# Substitutions in a minibinder against a clostridial helix-turn-helix protein

The starting design was a 93-residue helical minibinder that set three helices and a loop against a helix-turn-helix domain-containing protein from Clostridia.

Target sequence: MARKDECREFKSMDDLPLMLTPYDLRDFLGKGQRQTYELINRDDFPKVKDGPHIKIPKWLLIEYINDKVRKGEPL

Starting design: GPSSVELMQEMADLLTSKHPNLMREFRRLFMKERRRIVKETGEIIDYEQYYNIFVKVMKKIIKKLPKEDKKEFKKMLKKVKKQYEAEMAAANQ

A model of the two together, with the target as the first chain:
């Protein structure tokens, strides 16, 4: 309950956790589950295995987004 | 104290602030090395491989830094290594 309210307040890059879960990414992007997993499943998407879980390092996510914007490519 | 994840993020933030062109190069080289490992193993990288790539590529970036910044980044990287090693030792107990 409290965690749900906290996660939906991702208003800027500064609010992101240092290692995002797919749920954190979905909340940050404001996209549906399908769209989020399409992004995560890209070969060039910066994902890391942390035990049984997928994590996304914040600094790599930011640079991935910046690179896509710079190239005029869709996220 | 700060975790290895936090220390790596601090290095990335500082690099972005002081040398954004080198940050873009750092990301480019990191992802190139990641692709090589994924191609060789057929699997996404784990945290140990992520750490190893971070250190390897950051060493290359440090060589390109202005002299006055090299010492600071070397000290930060040393802290990352020390903290990572401590975390791995604790996890194996």
């Amino acid at each position: 309950m409290a965690r749900k309210d906290e996660c939906r307040e991702f208003k800027s890059m500064d609010d992101l956790p240092l290692m995002l879960t797919p749920y954190d990414l979905r909340d940050f992007l404001g996209k549906g589950q399908r769209q989020t997993y399409e992004l995560i499943n890209r070969d060039d998407f910066p994902k890391v295995k942390d035990g049984p879980h997928i994590k996304i390092p914040k600094w790599l996510l930011i640079e991935y987004i910046n690179d896509k914007v710079r190239k005029g490519e869709p996220l | 104290g700060p975790s290895s994840v936090e220390l790596m993020q601090e290095m990335a933030d500082l690099l972005t602030s002081k040398h954004p062109n080198l940050m873009r190069e750092f990301r480019r080289l990191f992802m190139k090395e990641r692709r090589r490992i994924v191609k060789e193993t057929g699997e996404i990288i784990d945290y140990e491989q992520y750490y190893n790539i971070f250190v390897k590529v950051m060493k290359k970036i440090i060589k390109k830094l202005p002299k006055e910044d090299k010492k600071e980044f070397k000290k930060m990287l040393k802290k990352v290594k020390k903290q990572y090693e401590a975390e791995m030792a604790a996890a194996n107990q």

The binder's A12, M23, F26, F30 and F54 surrounded target W59, while its Q9 and Y50 hydrogen-bonded to that residue. Helix 1 rested on target L18 and M19, and R27 in helix 2 formed a salt bridge with target D67. The binder's I45 and Y47 paired backbone to backbone with K49 in a target strand.

All structures and binding changes described here were computed predictions, not measurements.

## F30→V and D46→I

The mutant carrying F30→V and D46→I scored far below the starting design, the first incumbent. Binder F30 had lain against target W59 and L60, while loop residue D46 only grazed the target strand. The mutant could not be placed reliably, so the loss of aromatic bulk was only a possible cause.

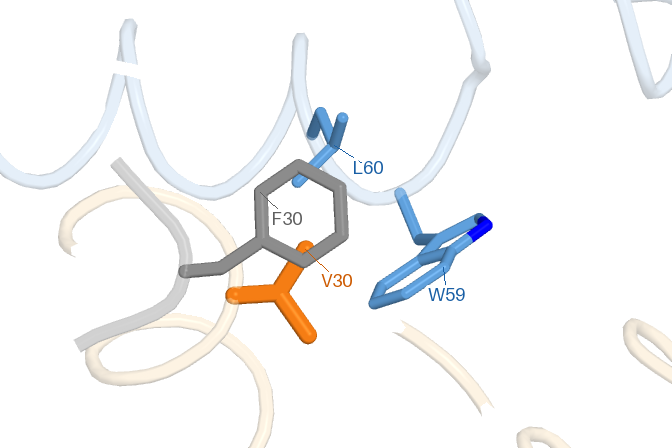
F30→V beside target W59 and L60, with the old side chain gray, the new one orange and target residues blue. These views use one predicted model apiece and draw its polar contacts as dashes; the description keeps to bonds found in a majority of the models.

## Y50→V

On its own, Y50→V was strongly disfavored by the calculation. From helix 3, tyrosine had touched target V48 and P57 and hydrogen-bonded to W59, whereas valine reached only V48. Binder Y47 also lost its backbone bond to target K49. The long ring and its hydroxyl probably tied the strand site to the tryptophan site.

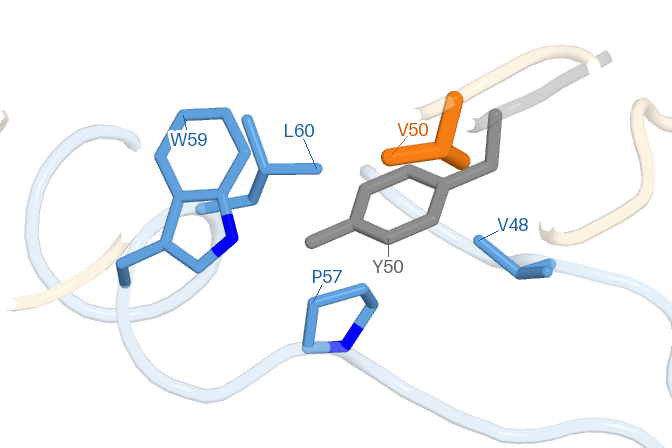
Y50→V with target V48, P57, W59 and L60.

## I45→V and Y50→L

Together, I45→V and Y50→L were predicted to diminish binding sharply. Valine preserved the loop's contact with target V48 and its backbone bond to K49, but leucine lost tyrosine's contacts with target P57 and W59. Position 50 was thus the likelier cause, suggesting that a longer aliphatic group was still insufficient.

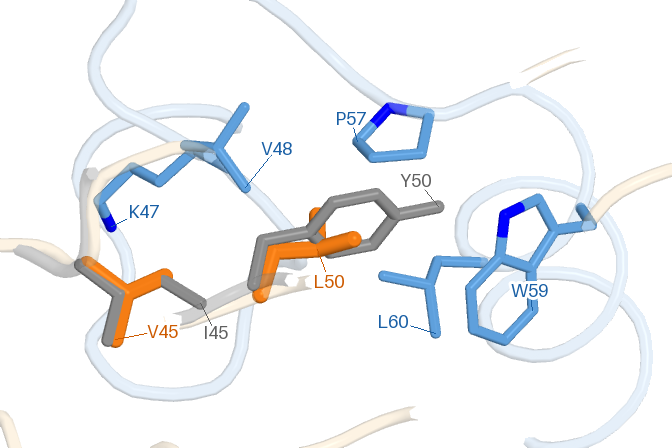
Y50→L and I45→V near target K47, V48, P57, W59 and L60.

## E6→L and I45→W

The E6→L and I45→W mutant was far inferior by the score. Binder E6 had touched target L18, and I45 had lain along the target strand. No dependable binding arrangement emerged. Tryptophan may have been too bulky beside the paired backbones, though neither substitution was tested alone.

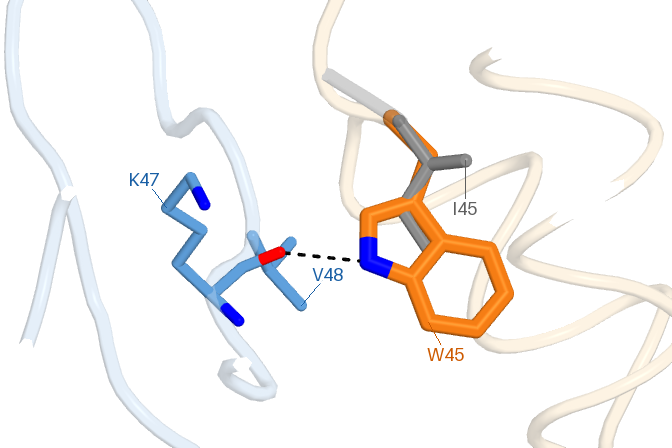
I45→W beside target K47 and V48.

## E43→W and D46→W

With E43→W and D46→W, the design scored far below the incumbent. Neither acidic loop residue had made much contact with the target, and the mutant's placement was uncertain, so contacts offered no explanation. Removing negative charge near the target's lysines may have played a part.

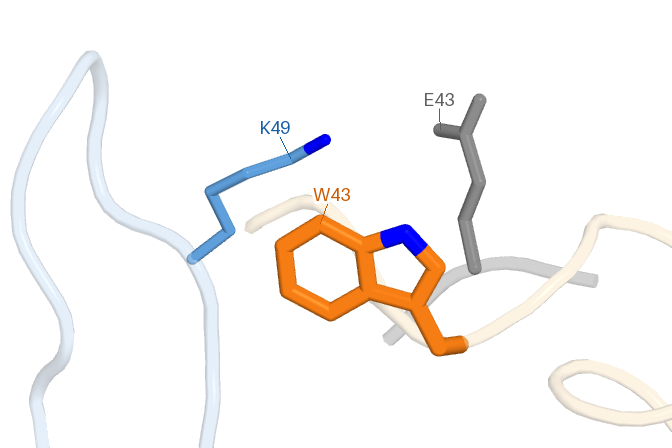
E43→W near target K49, with the mutant overlaid on the earlier design's pose.

## R27→K and R34→A

Combining R27→K with R34→A was heavily disfavored by the calculation. Binder R27 had lain against target E63 and paired with D67, while R34 had bonded to the backbone of target D43. Lysine retained the charge without arginine's broad hydrogen-bonding group, and alanine offered neither. Without a trustworthy model of the complex, the cause stayed open.

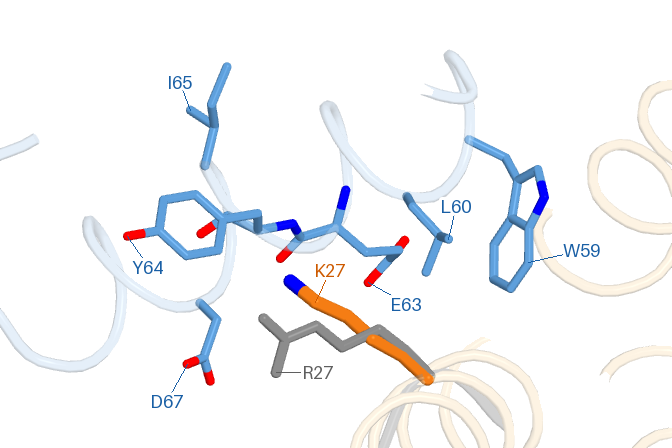
R27→K near target E63, Y64 and D67, with the mutant superimposed on the earlier design's pose.

## Q9→L and F30→W

Q9→L with F30→W was predicted to diminish binding greatly. Leucine touched target L18 and W59 but could not reproduce glutamine's hydrogen bond to the W59 backbone. The larger ring at binder position 30 kept target L60 but traded W59 for P46, and binder R27 lost its salt bridge. New packing elsewhere apparently did not compensate.

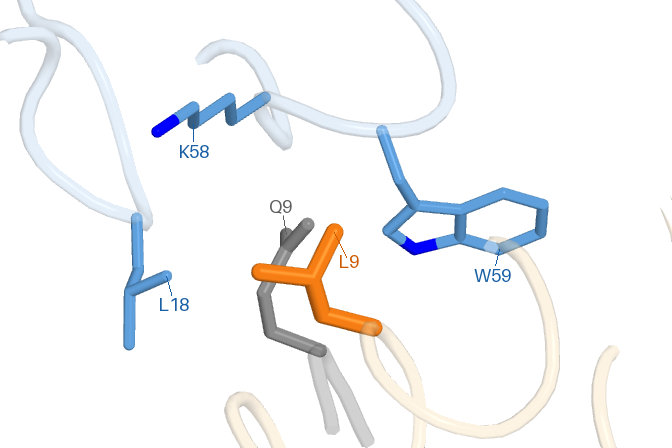
Q9→L with target L18, K58 and W59.

## M11→I and I44→V

The M11→I and I44→V mutant scored above the starting design and became the incumbent. Position 11 in helix 1 made no consistent target contact before or after. In the loop, valine kept target K47 and K49 and added V48, while binder R34 gained a bond to the backbone of target F45. The smaller side chain may have seated the loop better, although an indirect contribution from I11 remained possible.

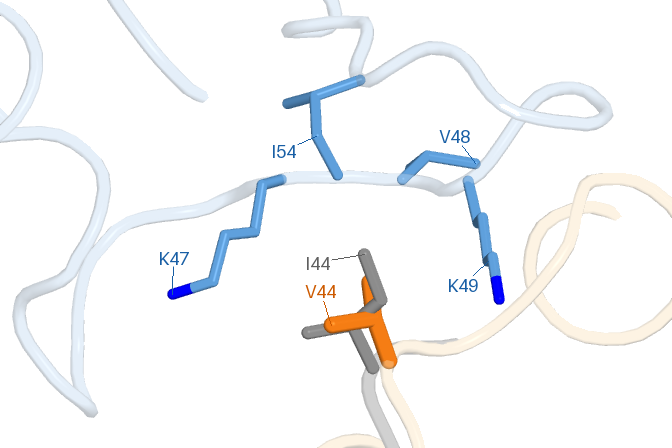
I44→V against target K47, V48, K49 and I54.

## Q9→E and Y50→M

Q9→E plus Y50→M proved far inferior to the new incumbent by the score. Glutamate retained only target L18, lacking the amide that could donate a hydrogen bond to the W59 backbone. Methionine touched target V48 and W59 but gave up P57 and tyrosine's hydrogen bond. Binder A12 and M23 also left the tryptophan, suggesting that its whole enclosure had loosened.

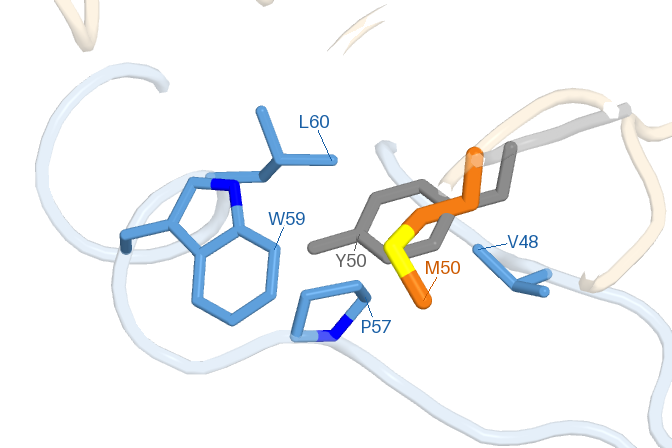
Y50→M among target V48, P57, W59 and L60.

## V44→A and D46→E

The loop substitutions V44→A and D46→E scored far below the incumbent. Alanine lost target K47 and V48, keeping only K49, which the new glutamate also touched. Binder R27 lost its salt bridge, and R34 its bond to target F45. Alanine was plausibly too small to fill a site that suited valine.

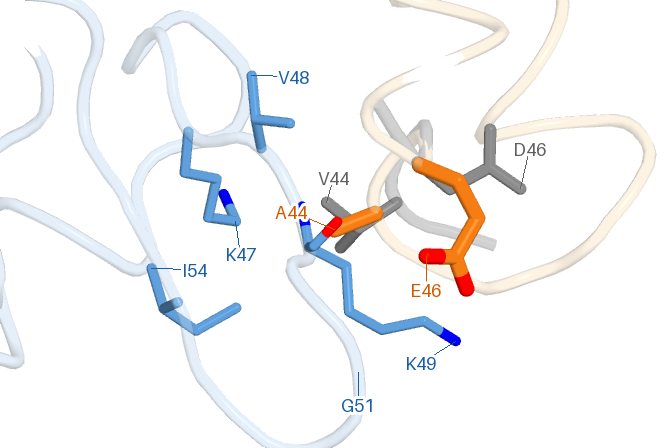
V44→A and D46→E by target K47, V48, K49, G51 and I54.

## R27→N and Y50→V

Pairing R27→N with Y50→V was strongly disfavored by the calculation. No reliable pose was found. Valine at binder position 50 had already been costly alone, so the added effect of a short, neutral asparagine opposite target D67 could not be judged.

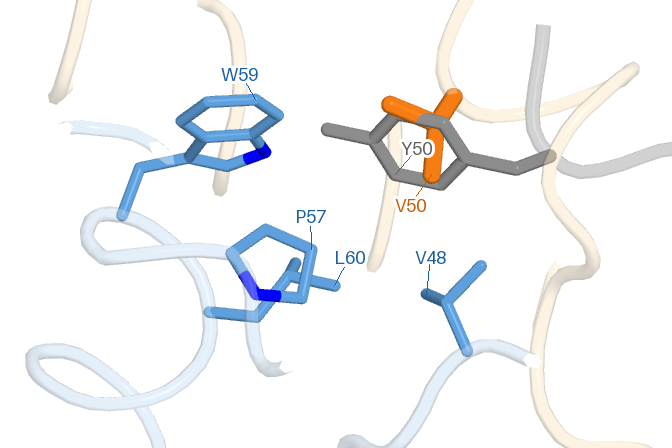
Y50→V near target V48, P57, W59 and L60.

## M31→K and I45→K

M31→K and I45→K were jointly predicted to diminish binding severely. The original side chains had covered target P46 and V48, respectively. Charged lysines probably suited these nonpolar spots poorly, but the modelled complex was too uncertain to confirm it.

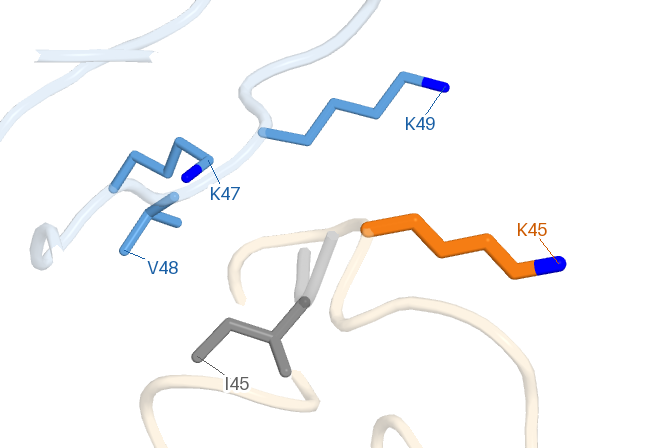
I45→K beside target K47, V48 and K49, with the mutant placed on the earlier design's pose.

## Q9→H and M31→I

The Q9→H and M31→I mutant was inferior by the score. Histidine touched target L18, K58 and W59 but made no bond to the W59 backbone. Isoleucine left target P46 and only brushed D44, and binder R34 lost its bond to target F45. Either substitution could have accounted for the decline.

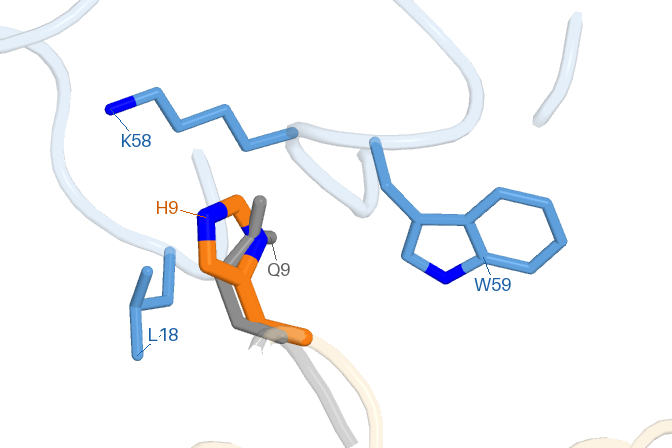
Q9→H beside target L18, K58 and W59.

## M23→H and Y47→R

With M23→H and Y47→R, the binder scored far below the incumbent. Arginine kept the backbone bond to target K49 and added a salt bridge to target D50. Histidine, however, lost methionine's contacts with target W59 and E63, and binder R24, R27 and R34 lost interactions too. A looser helix 2 seemed to outweigh the new charge pair.

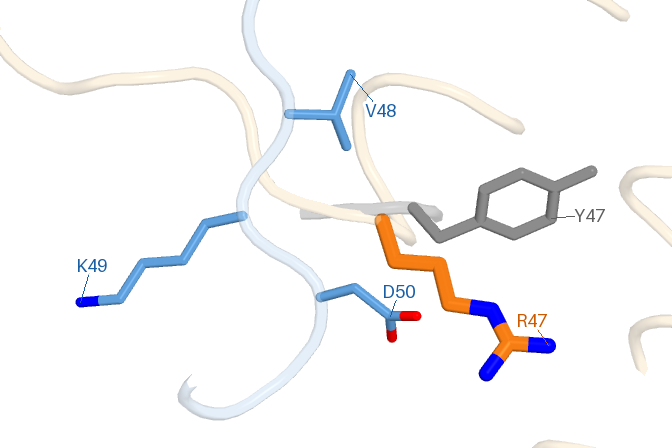
Y47→R with target V48, K49 and D50.

## M23→I

The single substitution M23→I was predicted to boost binding, and it joined I11 and V44 in the incumbent. Isoleucine touched target W59 and E63 just as methionine had, so the contacts did not explain the gain. A less flexible hydrophobic side chain may have held that packing more steadily.

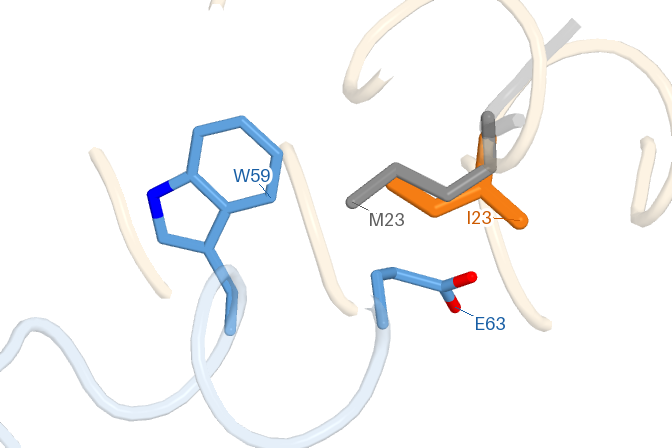
M23→I against target W59 and E63.

## E6→Q and F30→L

E6→Q with F30→L was disfavored by the calculation relative to the updated incumbent. Glutamine lost contact with target L18, and leucine kept target L60 but not W59. Binder Q9 also lost its bond to the target backbone, and contacts along helix 2 shifted. Like tryptophan earlier, leucine appeared to fit this site less well than phenylalanine.

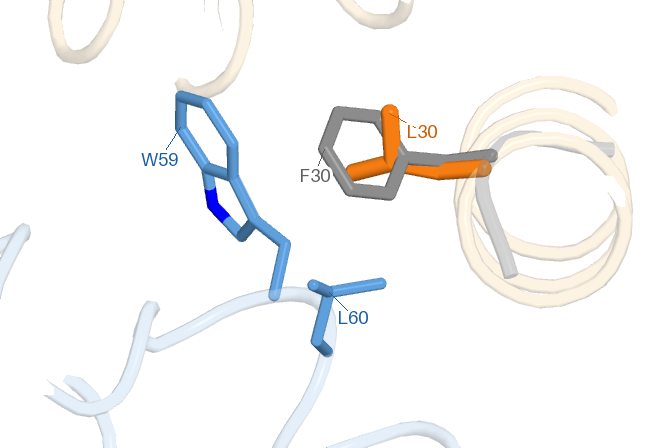
F30→L near target W59 and L60, with the old binder overlaid on the new pose.

## A12→Y and F26→N

The A12→Y and F26→N mutant was far inferior by the score. Tyrosine still touched target W59, but the small, polar asparagine scarcely reached it. Binder Q9 lost its hydrogen bond, and I23 its contact with target E63. Crowding at position 12, lost aromatic packing at 26, or both may have been responsible.

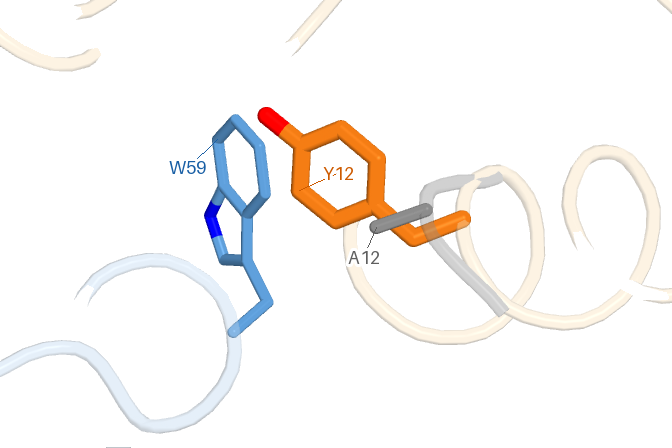
A12→Y beside target W59.

## E10→D and R34→Q

E10→D with R34→Q was favored by the calculation, and both were carried forward. Position 10 had no lasting target contact in either form. Binder R34 had bonded to the backbone of target D43 but sat near the like-charged target K47. Glutamine bonded to the target F45 backbone without that charge, while binder M31 and V44 gained contacts with target F45 and I54, respectively. Relief of repulsion was a plausible reason, though R34→Q was never tested alone.

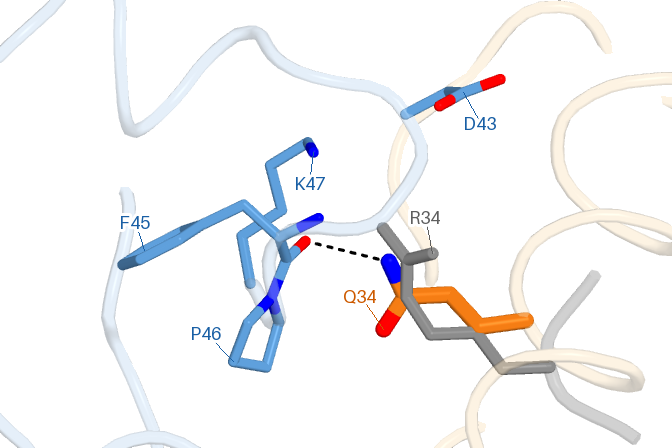
R34→Q with target D43, F45, P46 and K47.

## The design with E10→D, M11→I, M23→I, R34→Q and I44→V

The best design overall scored far above the start, and its interface was predicted with confidence.

Final design: GPSSVELMQDIADLLTSKHPNLIREFRRLFMKEQRRIVKETGEVIDYEQYYNIFVKVMKKIIKKLPKEDKKEFKKMLKKVKKQYEAEMAAANQ

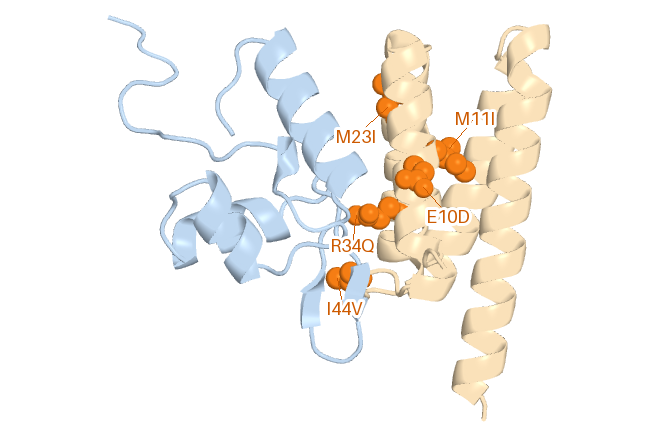
The whole final complex, with the target pale blue, the binder pale orange and side chains that differ from the start as orange spheres.

## What the predictions favored

The predictions favored a close-fitting hydrophobic enclosure for target W59, built from binder A12, I23, F26, F30 and F54 and secured by hydrogen bonds from Q9 and Y50. Tyrosine over valine at 50 and isoleucine over methionine at 23 had the most direct support, since all other preferences came from paired substitutions.

Around that core, they favored arginine at binder position 27 to pair with target D67, methionine at 31 to cover target P46, and a neutral hydrogen-bond donor at 34 near target K47. Along the target strand, they favored medium-sized branched side chains at binder positions 44 and 45, with the backbone of 45 bonded to target K49.

The changes to avoid, by these predictions, were those that removed the hydrogen bonds to target W59, resized binder F30, or put polar groups at binder positions 23, 26 or 31. In the binder's loop, the same caution applied to tryptophans, alanine at 44 and lysine at 45.